The target was a DUF4406 domain-containing protein from an unclassified Flavobacterium.

Target sequence: MKQSIYIAGKVTGLDFEEVTAKFQEAETMLLEQNWKTIVNPIKLINNPAEEWHTAMEKCLAALTNCEAIYMLPCSVDSPGAKLELQFAMDNNIDIYYELENLEVEPEIL

Starting minibinder sequence: QLPKRVDDEEFDRVLREEAGPDVSERQARNIRAPIDEFLRQARNLSREEIRELLEKWEEMFEKYPAAFRVYRRLVERYLQ

The two are predicted to dock like this:
């Protein structure tokens, strides 16, 4: 059912350890939700100094093989995540901002 | 105050008007998800911060004219 999902979020300009932890947390949550393959771009690139266009090409190549993309909230500030979102829209890849099993009931007042 | 997500009936109506009846369920979800996320991020922001956020999201949709029109119609009502 759930096969492959790509994690998108802001990386550039942030502390690498904090970014790594953020993406790992998302990966762990997606594993708990039974996604079979999770593409974590931090692990895919595995080099914070890699040239941006080269890294983006590798990431888009990996995204093309995914059925879904999970957009971390920080994605709005990321030029790379924006391109990944646009790629997903162009290629009918499912776009998620919230994990399926984390729905919160509206507060009734 | 901004809602947590766009009203379902309103979204469906505006989507049909701007993009037509042939939009797939997946395409509809992919148009809707960014709008709902915009509303969630904007909830506690000042008007100026909301305008800055809106500019970022509008750039995302500039390549998708029907989706852009849906987004604009639904979001504008919450910014007045």
């Amino acid at each position: 059912m759930k096969q492959s999902i790509y994690i998108a979020g802001k990386v550039t300009g942030l502390d690498f350890e904090e970014v790594t932890a953020k993406f790992q947390e998302a990966e762990t949550m997606l594993l708990e939700q039974n996604w079979k393959t999770i593409v974590n771009p931090i692990k895919l690139i595995n080099n914070p100094a890699e040239e941006w266009h080269t890294a983006m090409e590798k990431c888009l190549a990996a995204l093309t093989n995914c059925e879904a993309i999970y957009m971390l909230p920080c994605s709005v500030d990321s030029p790379g995540a924006k391109l990944e979102l646009q790629f997903a829209m162009d290629n009918n890849i499912d776009i998620y901002y919230e994990l399926e099993n984390l729905e919160v009931e509206p507060e009734i007042l | 105050q901004l809602p947590k997500r766009v009203d379902d009936e309103e979204f469906d109506r505006v989507l049909r008007e701007e993009a037509g009846p042939d939009v797939s369920e997946r395409q509809a979800r992919n148009i809707r998800a960014p709008i709902d996320e915009f509303l969630r991020q904007a909830r506690n922001l000042s008007r100026e911060e909301i305008r800055e956020l809106l500019e970022k999201w509008e750039e995302m949709f500039e390549k998708y004219p029907a989706a852009f029109r849906v987004y604009r119609r639904l979001v504008e009502r919450y910014l007045q």

Every structure and every verdict on binding here came from computation, and none from experiment.

## Round 1: positions 26 and 37

The binder received lysine in place of Arg26 and leucine in place of Glu37, a pair expected to reduce affinity sharply. In helix 2, Arg26 had formed a salt bridge with target Asp94 and a hydrogen bond to the backbone of target Asn92, while Glu37 had rested against target Tyr97. The variant could not be placed reliably on the target. Lysine keeps arginine's charge but lacks its broad hydrogen-bonding group, which may have mattered, although either mutation could have been responsible.

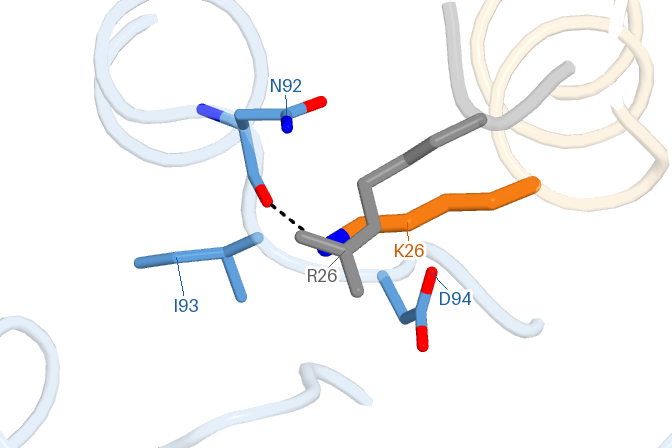
Lysine (orange) in place of binder Arg26 (gray), with target Asn92, Ile93 and Asp94 in blue. Each close-up shows one of several predicted models, with close polar atoms joined by dashes; the text follows the consensus of the predictions, so the two can differ.

## Round 2: positions 33 and 37

With isoleucine in place of Ala33 and lysine in place of Glu37, a large reduction in affinity was expected. Both original binder residues had touched target Tyr97, and no dependable complex emerged without them. A bulky, branched side chain at 33 may have crowded the ring, but the charge reversal at 37 was also a possible cause.

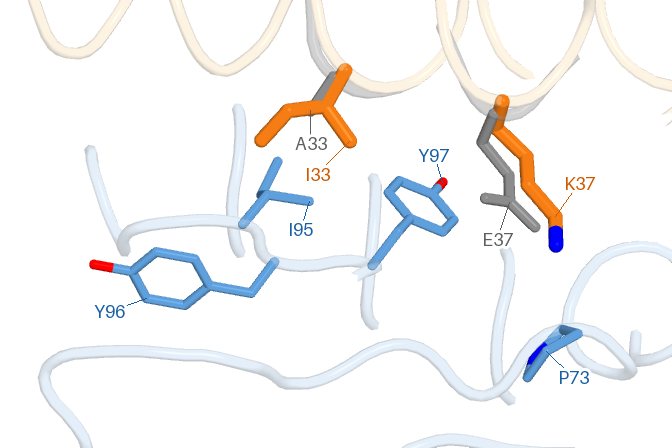
Isoleucine in place of Ala33 and lysine in place of Glu37, overlaid on the earlier pose near target Tyr96 and Tyr97.

## Round 3: positions 26 and 30

Lysine in place of Arg26, together with methionine in place of Asn30, was expected to reduce affinity greatly. Binder Asn30 had hydrogen-bonded to the backbone of target Ile93 and Ile95, at the edge of a strand. An amide can both donate and accept hydrogen bonds, a role methionine cannot fill. With the neighboring Arg26 also changed, the binding position became uncertain.

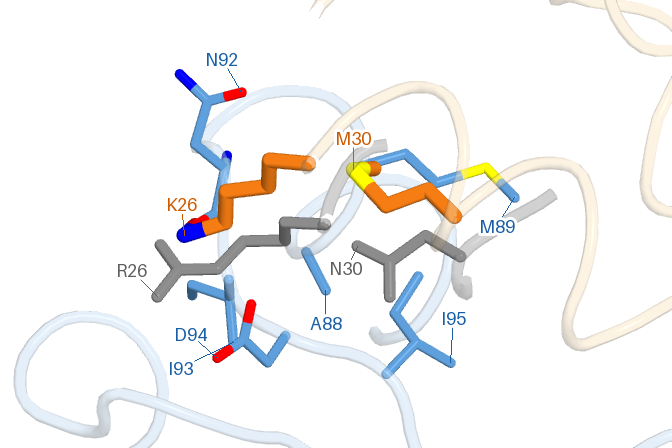
Methionine in place of Asn30 and lysine in place of Arg26, beside target Asn92, Ile93, Asp94 and Ile95.

## Round 4: positions 29 and 64

Glutamine in place of Arg29 and phenylalanine in place of Tyr64 were expected to reduce affinity. Arg29 had paired with target Asp94, and Tyr64, in a binder loop, had hydrogen-bonded to target Asp90 and the backbone of Gln86. The binder now docked differently, with Gln29 against target Val76 and Phe64 against target Leu99, Glu100 and Asn101. Losing polar anchors at separate sites plausibly loosened the original orientation.

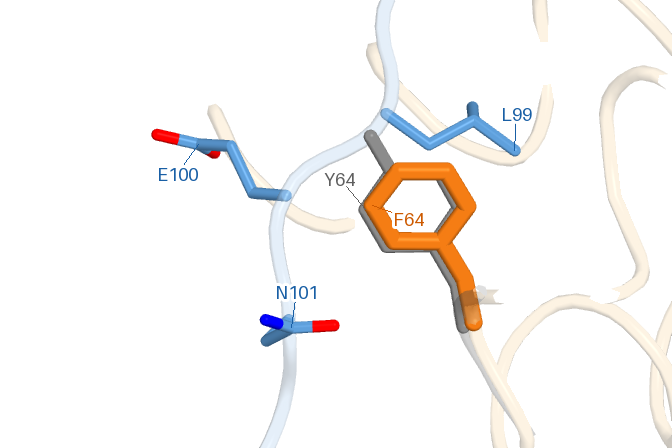
Phenylalanine in place of Tyr64 near target Leu99, Glu100 and Asn101, with the old binder overlaid on the new pose.

## Round 5: positions 40 and 60

Next came lysine in place of Arg40 and leucine in place of Met60, expected to reduce affinity severely. Binder Arg40 had only grazed target Glu98, while Met60, in helix 3, had lain against target Lys82 and Leu85. Both mutations were chemically conservative, yet the model found no trustworthy arrangement. The old contacts did not explain so large an effect.

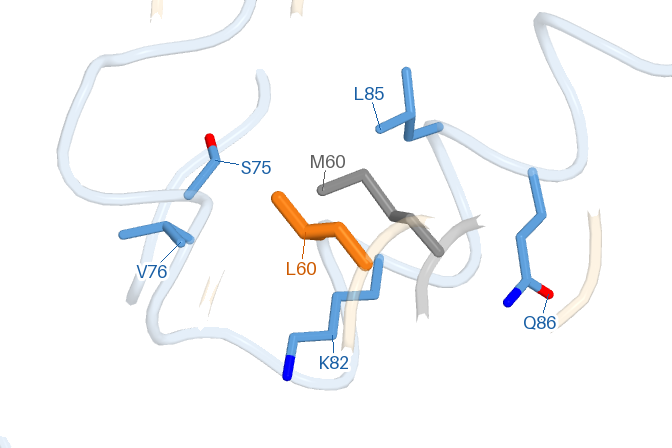
Leucine in place of Met60, near target Lys82, Leu85 and Gln86.

## Round 6: positions 34 and 36

Methionine in place of Pro34 and asparagine in place of Asp36 were expected to enhance affinity. Pro34 had touched only target Tyr97, whereas Met34 also reached target Met89, although binder Ala33 lost its contact with Tyr97. Position 36 made no lasting contact in either form. The longer nonpolar side chain probably covered more hydrophobic surface, and removing proline may have steadied helix 2, but the mutations were not tested separately. This variant became the template.

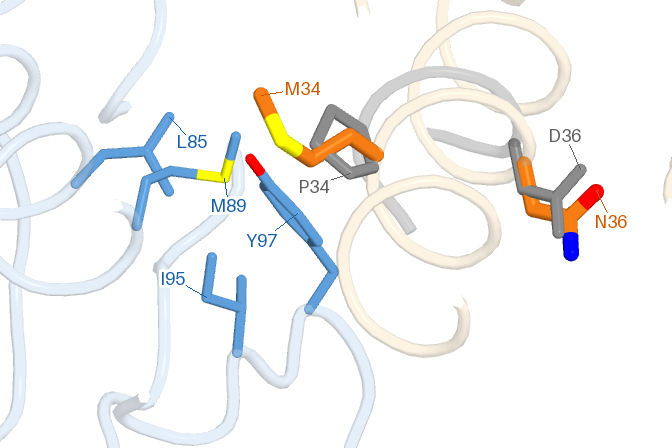
Methionine in place of Pro34 and asparagine in place of Asp36, with target Met89 and Tyr97.

## Round 7: positions 4 and 60

The template received arginine in place of Lys4 and aspartate in place of Met60, and this was expected to enhance affinity. Asp60 formed a salt bridge with target Lys82 while retaining contact with Leu85. The backbone of binder Lys56 also gained a hydrogen bond to Lys82, though binder Tyr64 let go of target Asp90. Since position 4 stayed off the interface, the new charge pairing was the likelier explanation. Both mutations were carried forward.

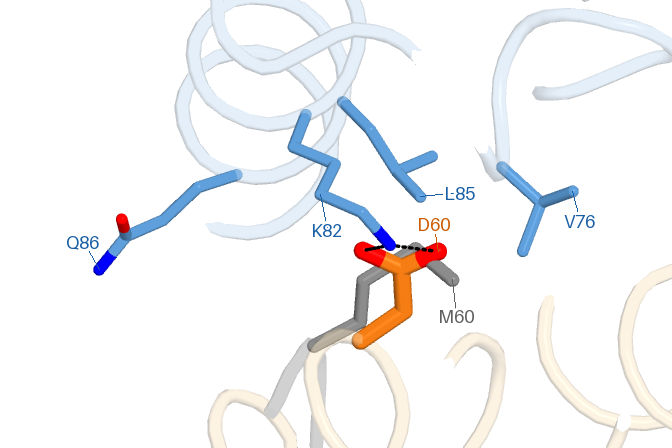
Aspartate in place of Met60, with target Lys82, Leu85 and Gln86.

## Round 8: positions 12 and 66

Arginine in place of Asp12 and lysine in place of Ala66 were expected to reduce affinity. Neither position, in binder helices 1 and 4, engaged the target before or after. The binder nevertheless shifted, with Tyr64 regaining target Asp90 and Lys56 losing close contact with target Asp77. Any effect was presumably indirect, and the template was retained.

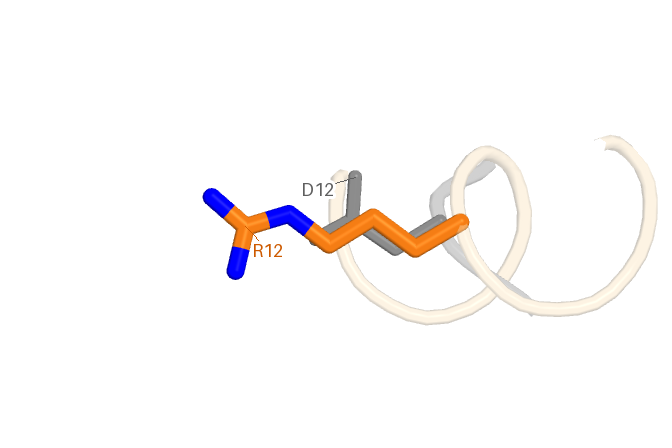
Arginine in place of Asp12, with no target residue close enough to show.

## Round 9: positions 57 and 64

Tyrosine in place of Trp57, combined with phenylalanine in place of Tyr64, was expected to reduce affinity. Trp57 had spanned target Val76 and Tyr97, but the smaller Tyr57 reached only Val76, while binder Ala33 returned to Tyr97. Phe64 kept the contact with target Met89 and added Gln86. This mixture of gains and losses did not clearly account for the decline.

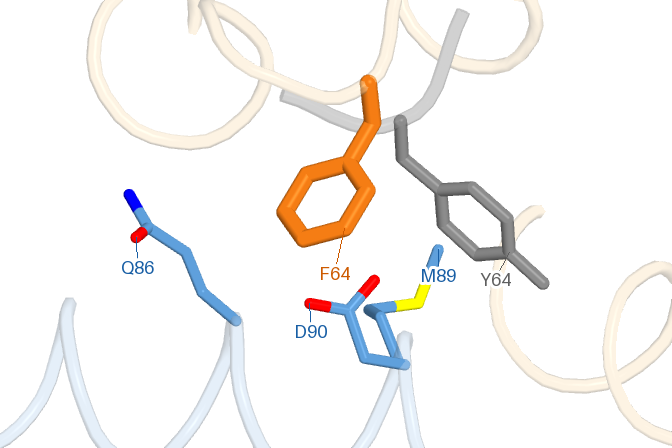
Phenylalanine in place of Tyr64, near target Gln86, Met89 and Asp90.

## Round 10: positions 50 and 57

Arginine in place of Ile50, combined with tyrosine in place of Trp57, was expected to enhance affinity. Position 50 had no persistent target partner, and Tyr57 again kept Val76 but lost Tyr97. Elsewhere, binder Ala33 regained target Tyr97, Lys63 gained a salt bridge with target Asp90, and Tyr64 hydrogen-bonded to the backbone of target Met89. The binder may have seated itself better overall. Because Tyr57 had also appeared in round 9, its value seemed to depend on the accompanying mutation. This pair entered the template.

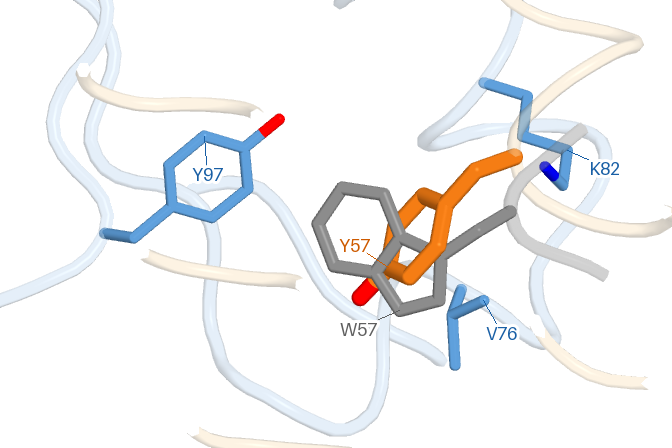
Tyrosine in place of Trp57, with target Val76, Lys82 and Tyr97.

## Round 11: positions 1 and 8

With asparagine in place of Gln1 and alanine in place of Asp8, the expectation was reduced affinity. Both positions lay near the binder's amino terminus and had no stable contact with the target in either version. The interface offered no explanation, and the template stood.

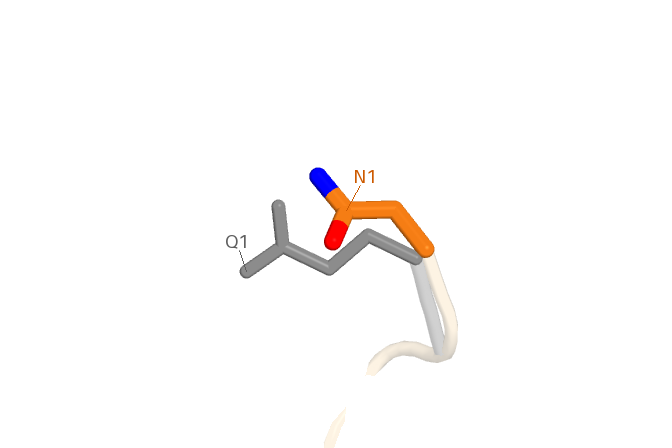
Asparagine in place of Gln1, with no target residue within view.

## Round 12: positions 12 and 61

Arginine in place of Asp12 and lysine in place of Phe61 were expected to reduce affinity substantially. Phe61 had rested against target Met89, but Lys61 found no partner. Neighboring binder Asp60 also lost target Lys82 and Leu85. Position 12 remained off the interface, so the likelier cause was a charged side chain where the methionine had enjoyed nonpolar cover.

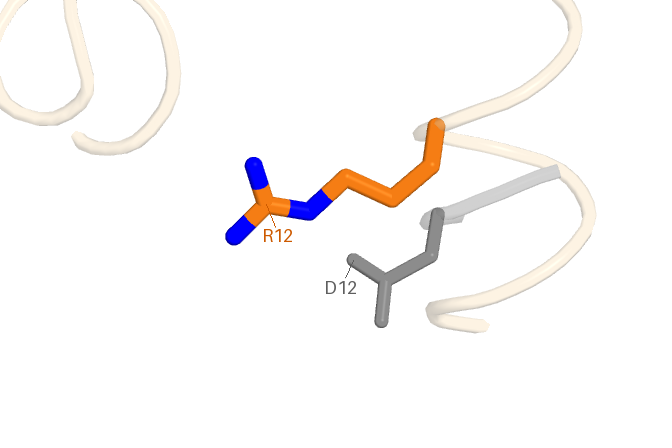
Arginine in place of Asp12, too far from the target for any of its residues to appear.

## Round 13: positions 12 and 64

Arginine in place of Asp12, this time with phenylalanine in place of Tyr64, was expected to leave affinity about unchanged. Phe64 gave up tyrosine's hydrogen bonds to target Met89 and Asp90 but still touched both residues. The backbone of binder Glu59 gained a hydrogen bond to target Gln86, perhaps compensating. The result also suggested that Arg12 alone had not caused the large loss in round 12. Neither mutation was kept.

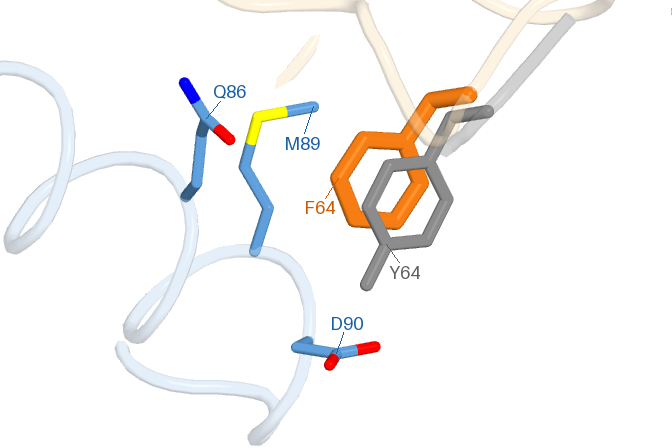
Phenylalanine in place of Tyr64, beside target Gln86, Met89 and Asp90.

## Round 14: positions 22 and 64

For glycine in place of Asp22 and phenylalanine in place of Tyr64, little change in affinity was expected. Position 22 sat in a binder loop clear of the target. Phe64 lay against target Gln86, Met89 and Asp90, while binder Lys63 lost its salt bridge with Asp90. In this template the ring appeared able to serve without its hydroxyl, but the variant offered no advantage and was set aside.

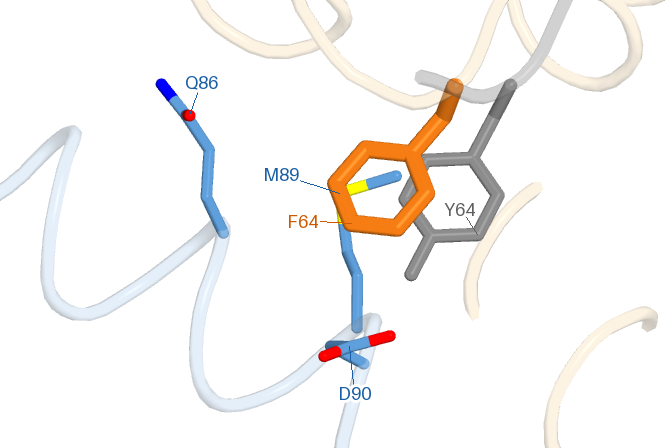
Phenylalanine in place of Tyr64, with target Gln86, Met89 and Asp90 alongside.

## Round 15: positions 53 and 63

Phenylalanine in place of Leu53 and leucine in place of Lys63 were expected to reduce affinity markedly. Position 53 only brushed target Val76 in both forms. Leu63 could not maintain the salt bridge with target Asp90 and scarcely reached Gln86. Binder Ala33, Met34 and Gln41 also lost contacts, with target Tyr97, Met89 and Pro73 respectively. Since the same salt bridge had vanished at little cost in round 14, this wider disturbance probably contributed.

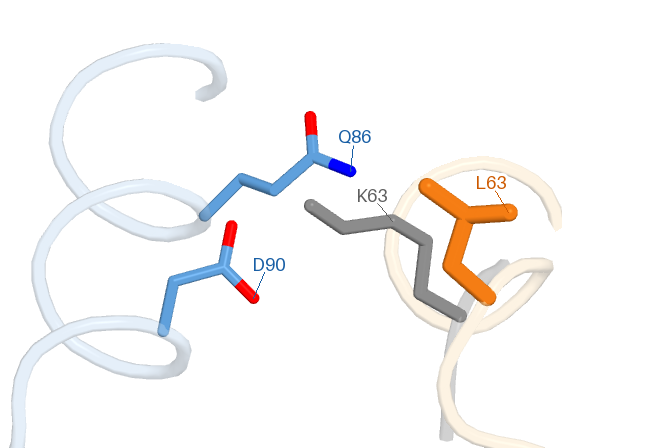
Leucine in place of Lys63, near target Gln86 and Asp90.

## Round 16: positions 30 and 37

Arginine in place of Asn30 and isoleucine in place of Glu37 were expected to reduce affinity steeply. The mutations removed the residues that had met the backbone of target Ile93 and Ile95 and the ring of target Tyr97, and no credible binding mode remained. Arginine can donate hydrogen bonds, but it may have been too long for the space asparagine occupied.

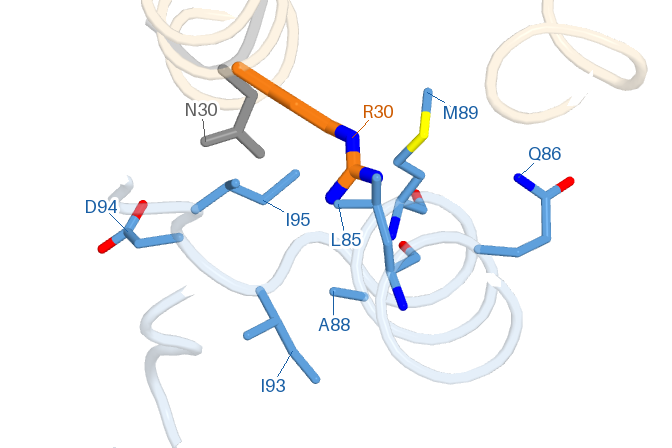
Arginine in place of Asn30, overlaid on the earlier pose near target Ile93, Asp94 and Ile95.

## Round 17: positions 30 and 60

A large reduction in affinity was expected from glutamine in place of Asn30 and leucine in place of Asp60. The complex could not be modelled with confidence. Glutamine preserved the amide but lengthened its reach, possibly spoiling the fit to the target strand. Leucine removed the charge that had paired with target Lys82. Leu60 had also featured in round 5, so neither mutation could be singled out.

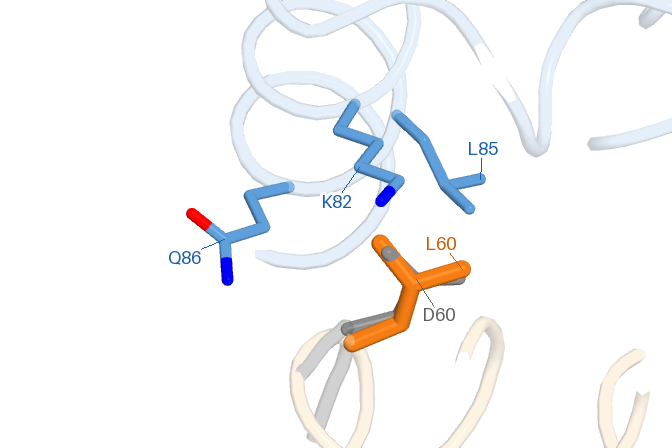
Leucine in place of Asp60, with target Lys82, Leu85 and Gln86.

## Round 18: positions 37 and 40

Lysine in place of Glu37 and tyrosine in place of Arg40 were expected to reduce affinity greatly. Lys37 still touched target Tyr97. In this template, Arg40 had formed a salt bridge with target Glu98 and a hydrogen bond to the backbone of Tyr97, whereas Tyr40 lay against target Leu99 and Glu100. Binder Arg29, Gln41 and Lys56 lost hydrogen bonds too. Losing the arginine plausibly weakened this edge, though the charge reversal at 37 may have shared the blame.

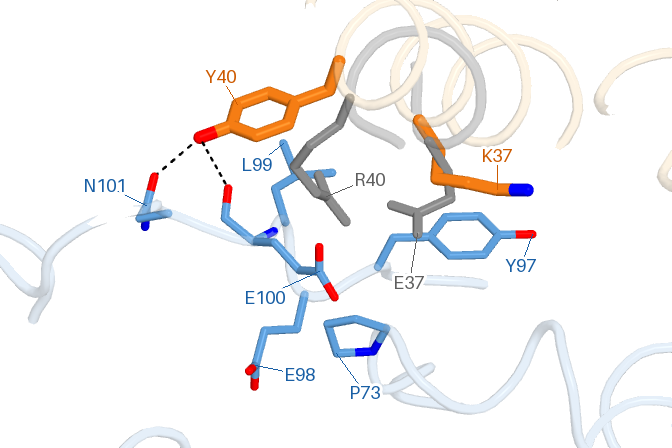
Tyrosine in place of Arg40 and lysine in place of Glu37, near target Tyr97, Glu98, Leu99 and Glu100.

## The design and its target

The template from round 10 was the best overall, carrying Arg4, Met34, Asn36, Arg50, Tyr57 and Asp60. It was expected to enhance affinity greatly over the starting design, and its interface was modelled with confidence.

Final sequence: QLPRRVDDEEFDRVLREEAGPDVSERQARNIRAMINEFLRQARNLSREERRELLEKYEEDFEKYPAAFRVYRRLVERYLQ

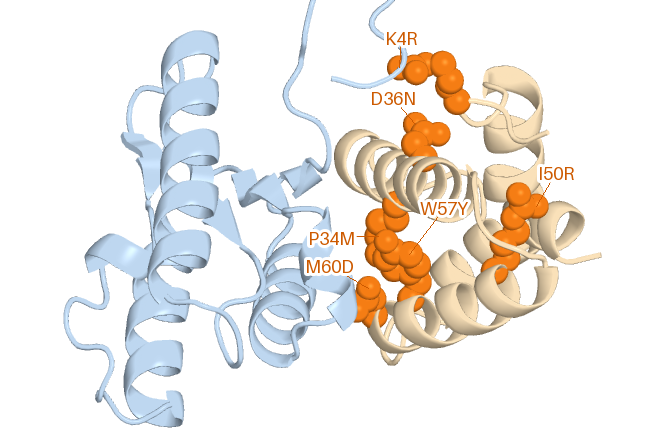
The final complex, with the target pale blue, the binder pale orange and the side chains that differ from the start as orange spheres.

Along the target's strand and adjoining loops, the predictions favored polar side chains from binder helix 2. Arg26 and Arg29 paired with target Asp94, the short amide of Asn30 met the backbone of Ile93 and Ile95, and Arg40 paired with Glu98. Target Tyr97 was best served by binder Ala33, Met34 and Glu37.

Against the target's helices, they favored nonpolar cover bordered by complementary charges. Binder Met34, Phe61 and an aromatic ring at 64 covered target Met89, and Tyr57 met target Val76. Acidic residues at binder positions 59 and 60 faced target Lys82, while lysines at 56 and 63 faced target Asp77 and Asp90.

The predictions disfavored every variant that replaced binder Arg26, Asn30, Glu37 or Arg40, as well as those with leucine at 60 or 63 or lysine at 61. Because mutations always came in pairs, these were best read as changes to avoid first, with their individual effects unresolved.